The target is UreF from Bacillota, an accessory protein that helps urease acquire its nickel. The site is a largely helical surface, with aromatic and aliphatic side chains, several arginines and adjoining loops, and the binder is an 86-residue helical minibinder. All structures and binding effects here were computed rather than measured, and they may be mistaken.

Target sequence: MIKQSTLVGLRLMQLADSAFPSGGFTQSFGLETFIQGGDIKTQQELAQFMQTFLYFTWRPTDLLAVKLAWNATKQSDLKHLYLLDRRLNAMKLPSESREGSVKMGRRLRQLLGEIDTTYQSEVNFPFGHQAIIWGHYGAGAGIELALLLTAFAHMSTASLIANGVRAIPLGQTSGQQVLALLQPLLDTCIQWATTADDKDWGGSAPAFDWAGMAHERLYSRIFMS

Starting binder: MDGKFLEFFFKQYVKRFKKYLKTYKKKKRKGKKKEAEEILDILELFLWQIEKMFKYMANMGDFSDEALEEFEEVLSDDVVKKYFLN

Computed backbone of the complex, before any changes:
Amino acid sequence: MIKQSTLVGLRLMQLADSAFPSGGFTQSFGLETFIQGGDIKTQQELAQFMQTFLYFTWRPTDLLAVKLAWNATKQSDLKHLYLLDRRLNAMKLPSESREGSVKMGRRLRQLLGEIDTTYQSEVNFPFGHQAIIWGHYGAGAGIELALLLTAFAHMSTASLIANGVRAIPLGQTSGQQVLALLQPLLDTCIQWATTADDKDWGGSAPAFDWAGMAHERLYSRIFMS
Amino acid sequence: MDGKFLEFFFKQYVKRFKKYLKTYKKKKRKGKKKEAEEILDILELFLWQIEKMFKYMANMGDFSDEALEEFEEVLSDDVVKKYFLN
């Protein structure tokens, strides 16, 4: 196994920072609607939204797609890579999120073409969703899967938290506290994704970690009533 | 985790599922079998997501009458019964 260098970490941080001046709430995933409707006013409510979004929506689609695209690229299976792009396009919600994901993928491809001469830019993705490009590049660049998923997870989470911090609004410290609170969940999602396969697409077996949390909440309700 | 956020995402998946379901039925009616089969694969992915989200809401006892009605409508569809329920 090739040992990951600090250069890989620097590259991933560069890609996470520079590829994504967000399009405002184009990739808000409903966050803007809840803030404007008064349902998200506090740090705790932002964290609850993020937990729900990451576990039930982002994990079984975008995060899984990064892993599956990484694996398909490692196997030189271009046909499967295109299938994954089409499946992700079908599963992304809401429709504004789909367009934003494709735009971010296009920006990522352009940046990679400018900074990495080994990047294979001639692949004709059906849509070129960000998660698919991230997985494809990572595999081609020899990046270890866990590190690639970690960088993607941080980028996705930090970007959406920053939108929430600006829109609610909250202080910068509150945003960092939300991010820190979410990191154990992100670790769980990443570990799940490293062993997931095509059968897990679209939200398989979410229950092992959330069943414990759900059981705890059900227990609390029973004893509180 | 807040039940209103989960129900919001659940309803978005149901809405998208219904759109693909209409497209499947249209392609099937027009004899475009290959295209219809491709949509059938997408429908299955949505059903996995919809079922798991609703089961989680049900285990928590935290869902609206509207969410239950939407879930029951999905499960009662003839295409769903034919290909995905046993």
């Amino acid at each position: 196994m090739i040992k990951q260098s600090t250069l890989v970490g620097l590259r991933l941080m560069q890609l996470a920072d520079s590829a994504f001046p967000s399009g405002g709430f184009t990739q808000s995933f409903g966050l803007e609607t809840f803030i404007q409707g008064g349902d998200i006013k506090t740090q705790q409510e932002l964290a609850q939204f993020m937990q729900t979004f990451l576990y039930f929506t982002w994990r079984p689609t975008d995060l899984l797609a990064v892993k599956l695209a990484w694996n398909a690229t490692k196997q030189s299976d271009l046909k499967h890579l295109y299938l994954l792009d089409r499946r992700l396009n079908a599963m992304k919600l809401p429709s504004e999120s789909r367009e934003g994901s494709v735009k971010m993928g296009r920006r990522l491809r352009q940046l990679l073409g400018e900074i990495d001469t080994t990047y294979q830019s001639e692949v004709n993705f059906p849509f070129g969703h960000q998660a698919i490009i991230w997985g494809h590049y990572g595999a081609g660049a020899g990046i270890e899967l866990a590190l690639l998923l970690t960088a993607f997870a941080h980028m996705s989470t930090a970007s959406l938290i920053a939108n929430g911090v600006r829109a609610i609004p909250l202080g910068q410290t509150s945003g960092q506290q939300v991010l820190a609170l979410l990191q154990p969940l992100l670790d769980t999602c990443i570990q799940w994704a490293t062993t997931a396969d095509d059968k897990d697409w679209g939200g398989s077996a979410p229950a092992f970690d959330w069943a414990g949390m759900a059981h705890e909440r059900l227990y609390s309700r029973i004893f509180m009533s | 985790m807040d039940g209103k956020f989960l129900e919001f995402f659940f309803k978005q998946y149901v809405k998208r599922f219904k759109k693909y379901l209409k497209t499947y039925k249209k392609k099937k009616r027009k004899g475009k079998k290959k295209e219809a089969e491709e949509i059938l694969d997408i429908l299955e992915l949505f059903l996995w997501q919809i079922e798991k989200m609703f089961k989680y809401m049900a285990n928590m006892g935290d869902f609206s009458d509207e969410a239950l009605e939407e879930f029951e409508e999905v499960l009662s569809d003839d295409v769903v019964k034919k290909y995905f329920l046993n």

The first variant made the binder swaps F9→V, Y13→H and K52→Y. F9 had rested on target F49, T52 and F53, Y13 on target T57, M91 and L93, and K52 on target G203. Predicted binding fell far below that of the starting design. No reliable pose emerged. Shrinking two aromatic residues may have emptied a hydrophobic patch, though no swap was tested alone.

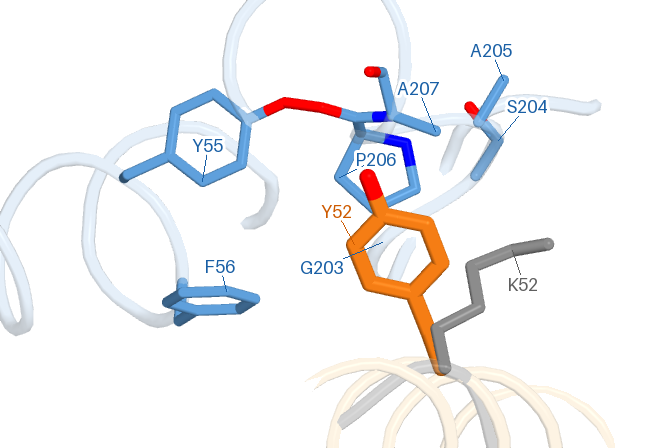
K52→Y is laid onto the earlier pose near target F56 and G203, with the old side chain gray, the new one orange and target residues blue. Here and below, any dashes link polar atoms that lie close in one sampled model; the description keeps to bonds found in a majority of the models.

Next came L6→M, F8→V, Y13→F and G61→A. L6 had touched target T52 and F56, F8 target G30 and F34, and Y13 its patch around target M91, while G61 grazed target R221. The computed verdict was strongly detrimental. M6 kept its partners, but V8 lost G30, F13 lost M91 and A61 made no lasting contact. Thinner packing along the first helix was a plausible cause.

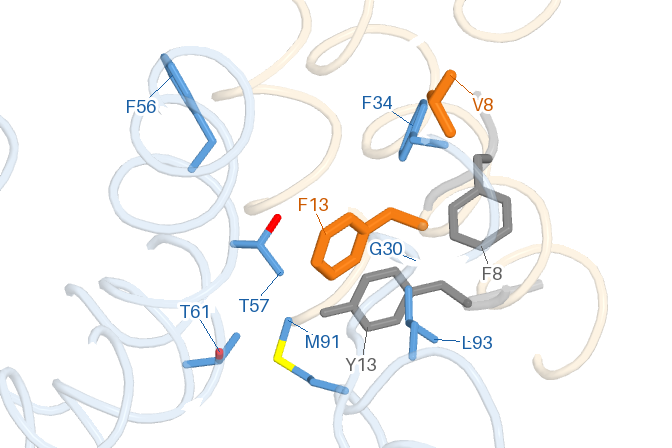
Y13→F and F8→V are shown with target G30, F34, T57, M91 and L93.

E72→K and L75→M changed two third-helix residues that had no steady hold on the target. The model estimated that they boosted binding, and both were carried forward. K72 lay against target I222 and hydrogen-bonded to its backbone, while M75 made no stable contact. Lysine can donate a hydrogen bond to a backbone carbonyl, as glutamate ordinarily cannot, which may explain the gain.

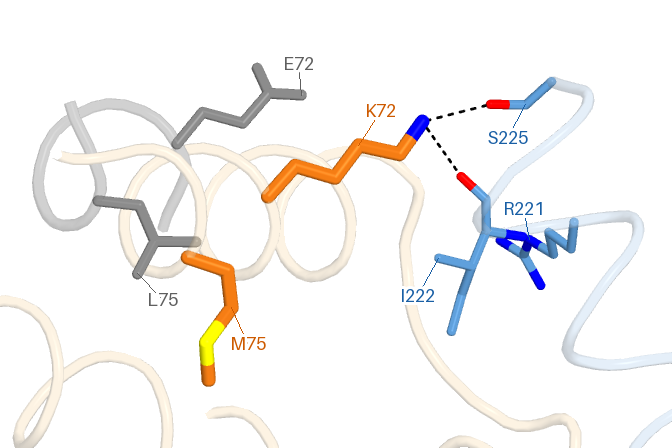
E72→K and L75→M are shown with target R221, I222 and S225.

Another variant combined D2→N, K27→A and I42→F. D2 had a backbone hydrogen bond to target T52, K27 had no regular partner, and I42 touched target A90. In silico, affinity declined relative to the best design so far. N2 kept the bond and F42 added target R87, while binder Y13 lost target M91. These contacts did not clearly explain the decline.

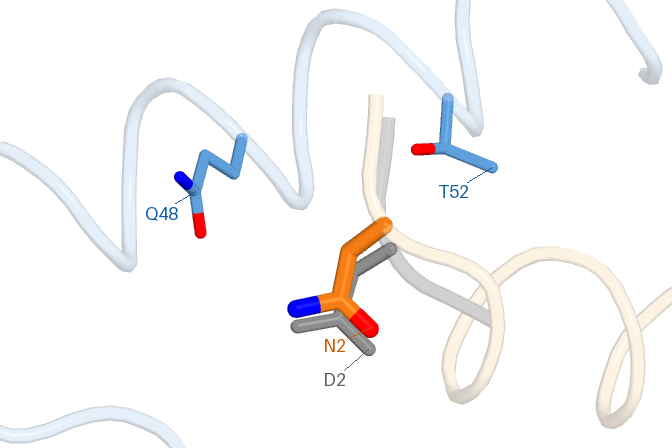
D2→N is shown with target Q48 and T52.

K4→L, I42→Q, W48→T and D65→S followed. K4 and D65 had formed salt bridges with target D39 and R221, respectively, I42 had touched target A90, and W48 had brushed target W201 and G202. The modelled interaction lost much of its strength. L4 leaned on target F34 and D39, Q42 made only glancing contact, and T48 and S65 held nothing. The pose shifted and binder M1 left target Q51, Y55 and F56, perhaps because both charge pairs were gone.

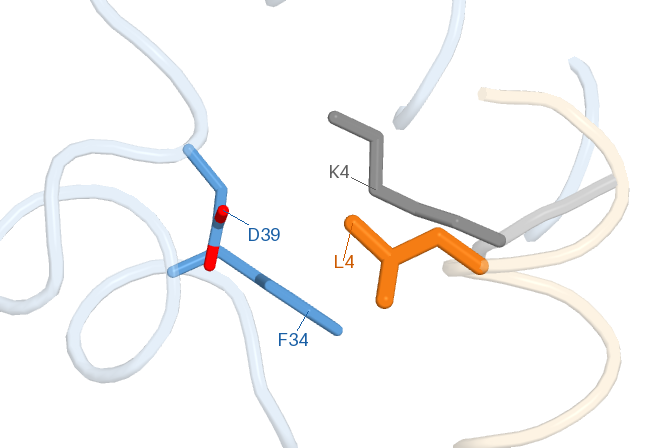
K4→L is shown with target F34 and D39.

Consider Y13→F with D65→Y, where Y13 had been contacting target M91 and L93 and D65 pairing with target R221. This combination was predicted to worsen binding greatly. F13 traded M91 for target T57, Y65 found no partner, and binder F63 also let go of R221. Either the missing hydroxyl at 13 or the broken salt bridge could have been responsible.

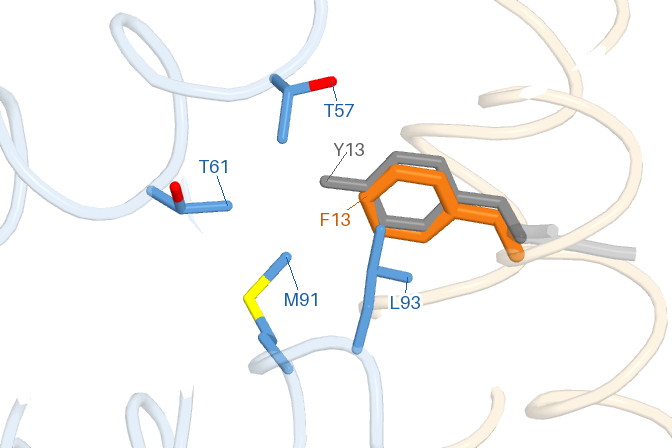
Y13→F is shown with target T57, M91 and L93.

The next swaps were R16→Y, I42→K, F54→L and F63→W. R16 had hydrogen-bonded to the backbone of target A90 and touched target L93, close to the like-charged target R98. I42 had met target A90, F54 target I222 and F63 target R221. Predicted binding deteriorated sharply. Y16 lay on target L93 and P94 without the hydrogen bond, K42 and L54 kept their partners, and W63 moved to I222, giving up a backbone bond to R221. The lost bonds may have outweighed any relief of charge repulsion.

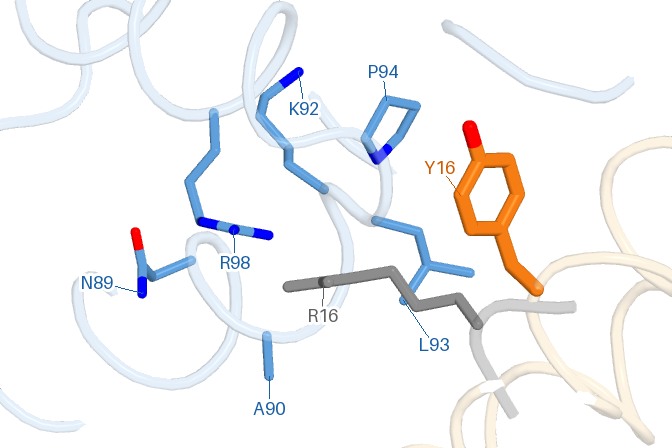
R16→Y is shown with target A90, L93, P94 and R98.

Q49→L came with Y56→K. Q49 had hydrogen-bonded to the backbone of target F56 and touched target P60, and binder Y56 had rested against F56. The computed effect was heavily unfavorable. L49 gave up the bond but reached target M91, K56 stayed on F56, and binder D2 lost its bond to target T52. Lysine may have been a poor substitute for an aromatic ring, but the swaps could not be separated.

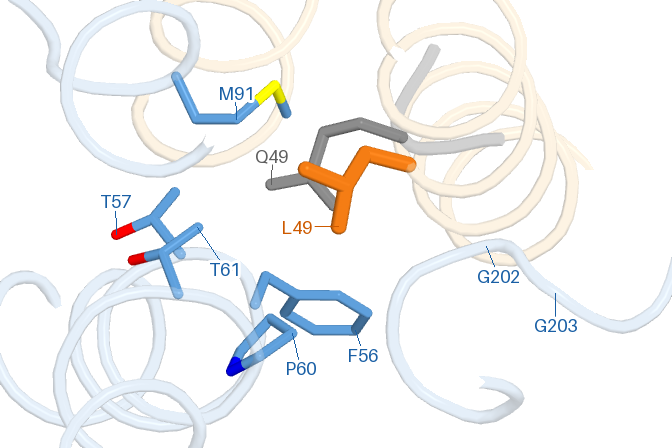
Q49→L is shown with target F56, P60 and M91.

Y13→E and K55→P replaced a residue lying on target M91 and L93 and one with no consistent contact. The model estimated greatly diminished binding. It found no trustworthy pose. A charge against greasy side chains and a proline within a helix were both plausible causes.

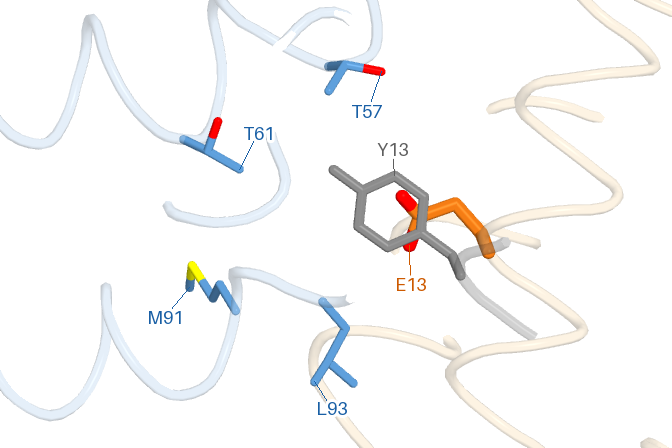
Y13→E is shown with target T57, M91 and L93.

F9→R and Y56→F altered the binder's contacts with target F49, T52 and F53 and with target F56, respectively. In silico, affinity dropped far below the best design so far. Again the binder could not be placed with confidence. Burying arginine among aromatic rings seemed a likelier cause than removing a hydroxyl.

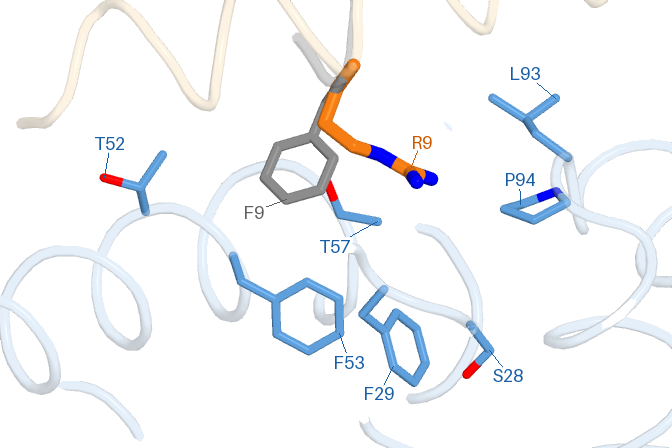
F9→R is shown with target F29, T52 and F53.

K4→H, A58→K, N59→L and F63→W came together. K4 had paired with target D39, A58 had skimmed target L218, N59 had no lasting partner, and F63 had held target R221. The modelled interaction lost strength. H4 touched only target F34, and the other new residues made no steady contact. As in the K4→L variant, the pose shifted and binder M1 came away, suggesting that the salt bridge helped position the first helix.

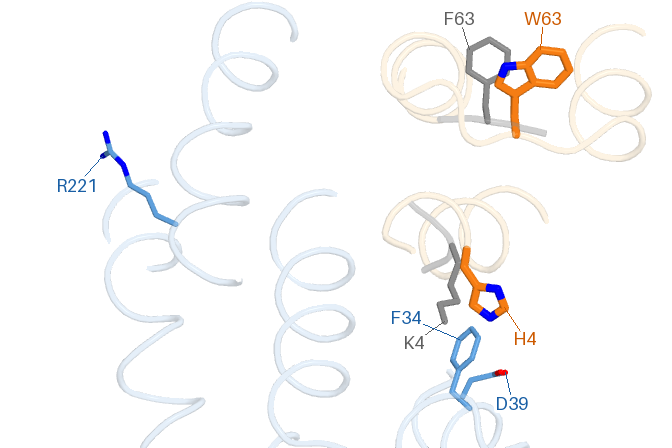
K4→H and F63→W are shown with target F34, D39 and R221.

Now take L47→F, at a position with no stable contact, and Y56→K, at the residue beside target F56. The pair was predicted to worsen binding. F47 gained nothing and K56 still touched F56, but binder M1 lost target Q51 and Y55, and binder D2 lost target T52. Both Y56→K variants dropped that D2 bond, hinting that the ring helped seat the binder's N-terminus.

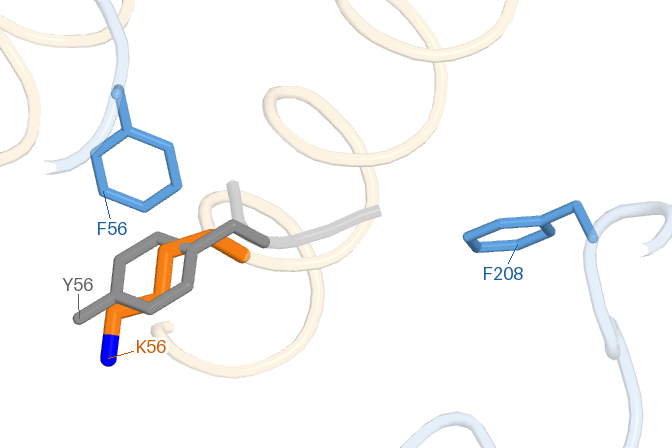
Y56→K is shown with target F56 and F208.

A further variant carried I42→F, W48→K, Q49→L and K55→S. I42 had touched target A90, W48 had grazed target W201 and G202, Q49 had held target F56 and P60, and K55 had no regular partner. Predicted binding improved over the best design so far, and all four swaps were kept. F42 spread across target R86, R87 and A90, K48 hydrogen-bonded to the backbone of target K199, L49 met target P60, M91 and G202, and S55 touched target F208. Binder E38 and D41 gained salt bridges to R86 and R87, respectively. The second helix apparently fitted more closely. I42→F and Q49→L had each appeared in a losing variant, so their value may have depended on the accompanying swaps.

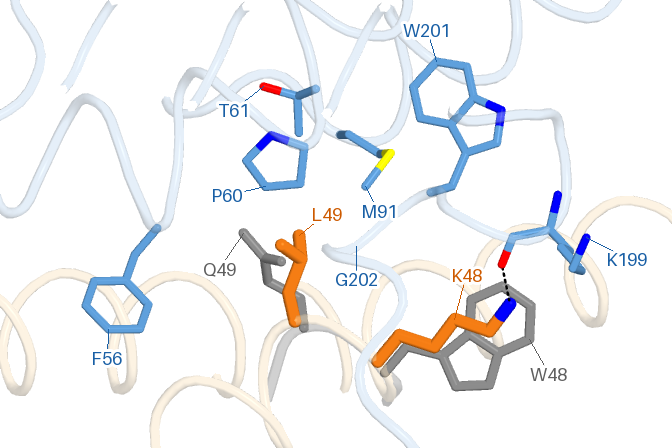
Q49→L and W48→K are shown with target P60, M91, K199 and G202.

F46→L, E51→V and S76→N were tried on that design. F46 had rested on target A90 and M91, while the other two lacked steady contacts. The computed verdict was beneficial, and these swaps were also retained. L46 kept M91, V51 settled on target P206, and N76 hydrogen-bonded to the backbone of target I222. Binder R16 gained contacts with A90 and target R98, plus a bond to the backbone of target N89. The smaller leucine may have made room for it, though credit belonged to the group.

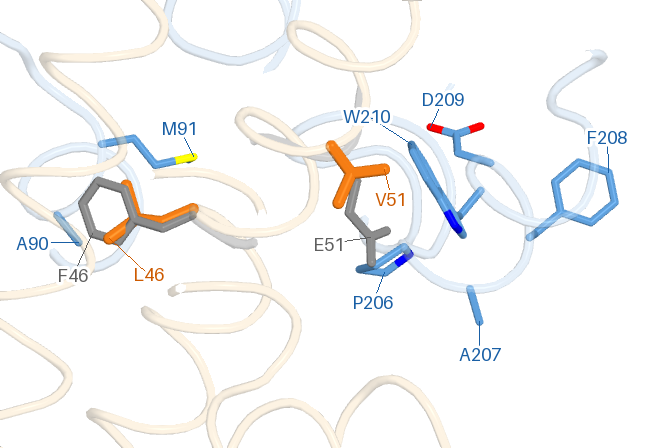
F46→L and E51→V are shown with target A90, M91 and P206.

G3→A and K52→L replaced a residue with no lasting contact and one that brushed target F56 and D209. The model estimated essentially unchanged binding, and the swaps were not adopted. L52 lay on F56 and target A205, but binder L47 and K48 lost target P206, and K48 also lost target S204. Gains and losses probably cancelled.

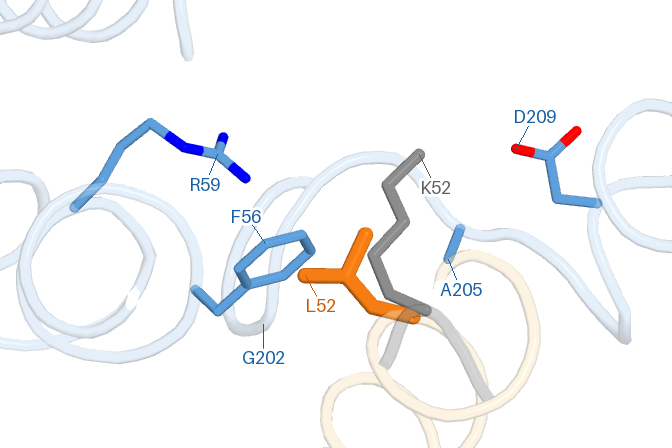
K52→L is shown with target F56, A205 and D209.

The best design overall, predicted to bind far better than the start and with a confidently modelled interface, carried I42→F, F46→L, W48→K, Q49→L, E51→V, K55→S, E72→K, L75→M and S76→N.

Final binder: MDGKFLEFFFKQYVKRFKKYLKTYKKKKRKGKKKEAEEILDFLELLLKLIVKMFSYMANMGDFSDEALEEFKEVMNDDVVKKYFLN

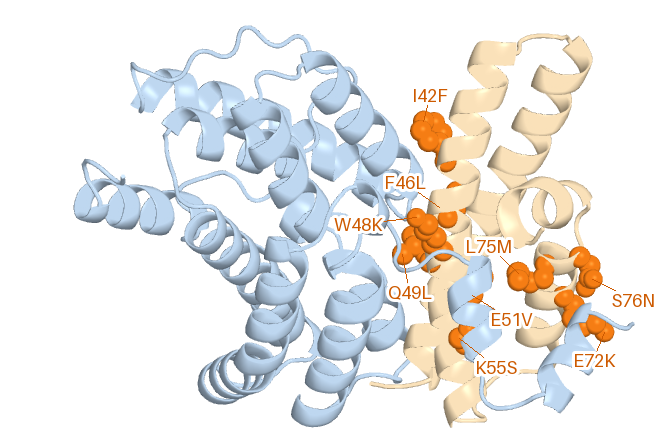
The final complex is shown with the target pale blue, the binder pale orange and the side chains that differ from the start as orange spheres.

The predictions favored keeping the first helix intact: binder F5, F8 and F9 over the target surface around F34, F49 and F53, Y13 by target L93, K4 paired with target D39, and R16 bonding to the backbone of target N89 and A90. On the second helix, they favored acidic side chains at 38 and 41 for target R86 and R87, hydrophobic ones at 42, 46, 49 and 51 for target A90, M91, P60 and P206, and tyrosine at 56 against target F56. Hydrogen-bond donors at 48, 72 and 76 suited the backbone at target K199 and I222, with M75 lying on target I222 and F223 in the final model. Although swaps were never tested singly, the predictions argued against shrinking the first helix's aromatics, putting charge at 9, 13 or 56, removing the lysine at 4, or placing proline within a helix.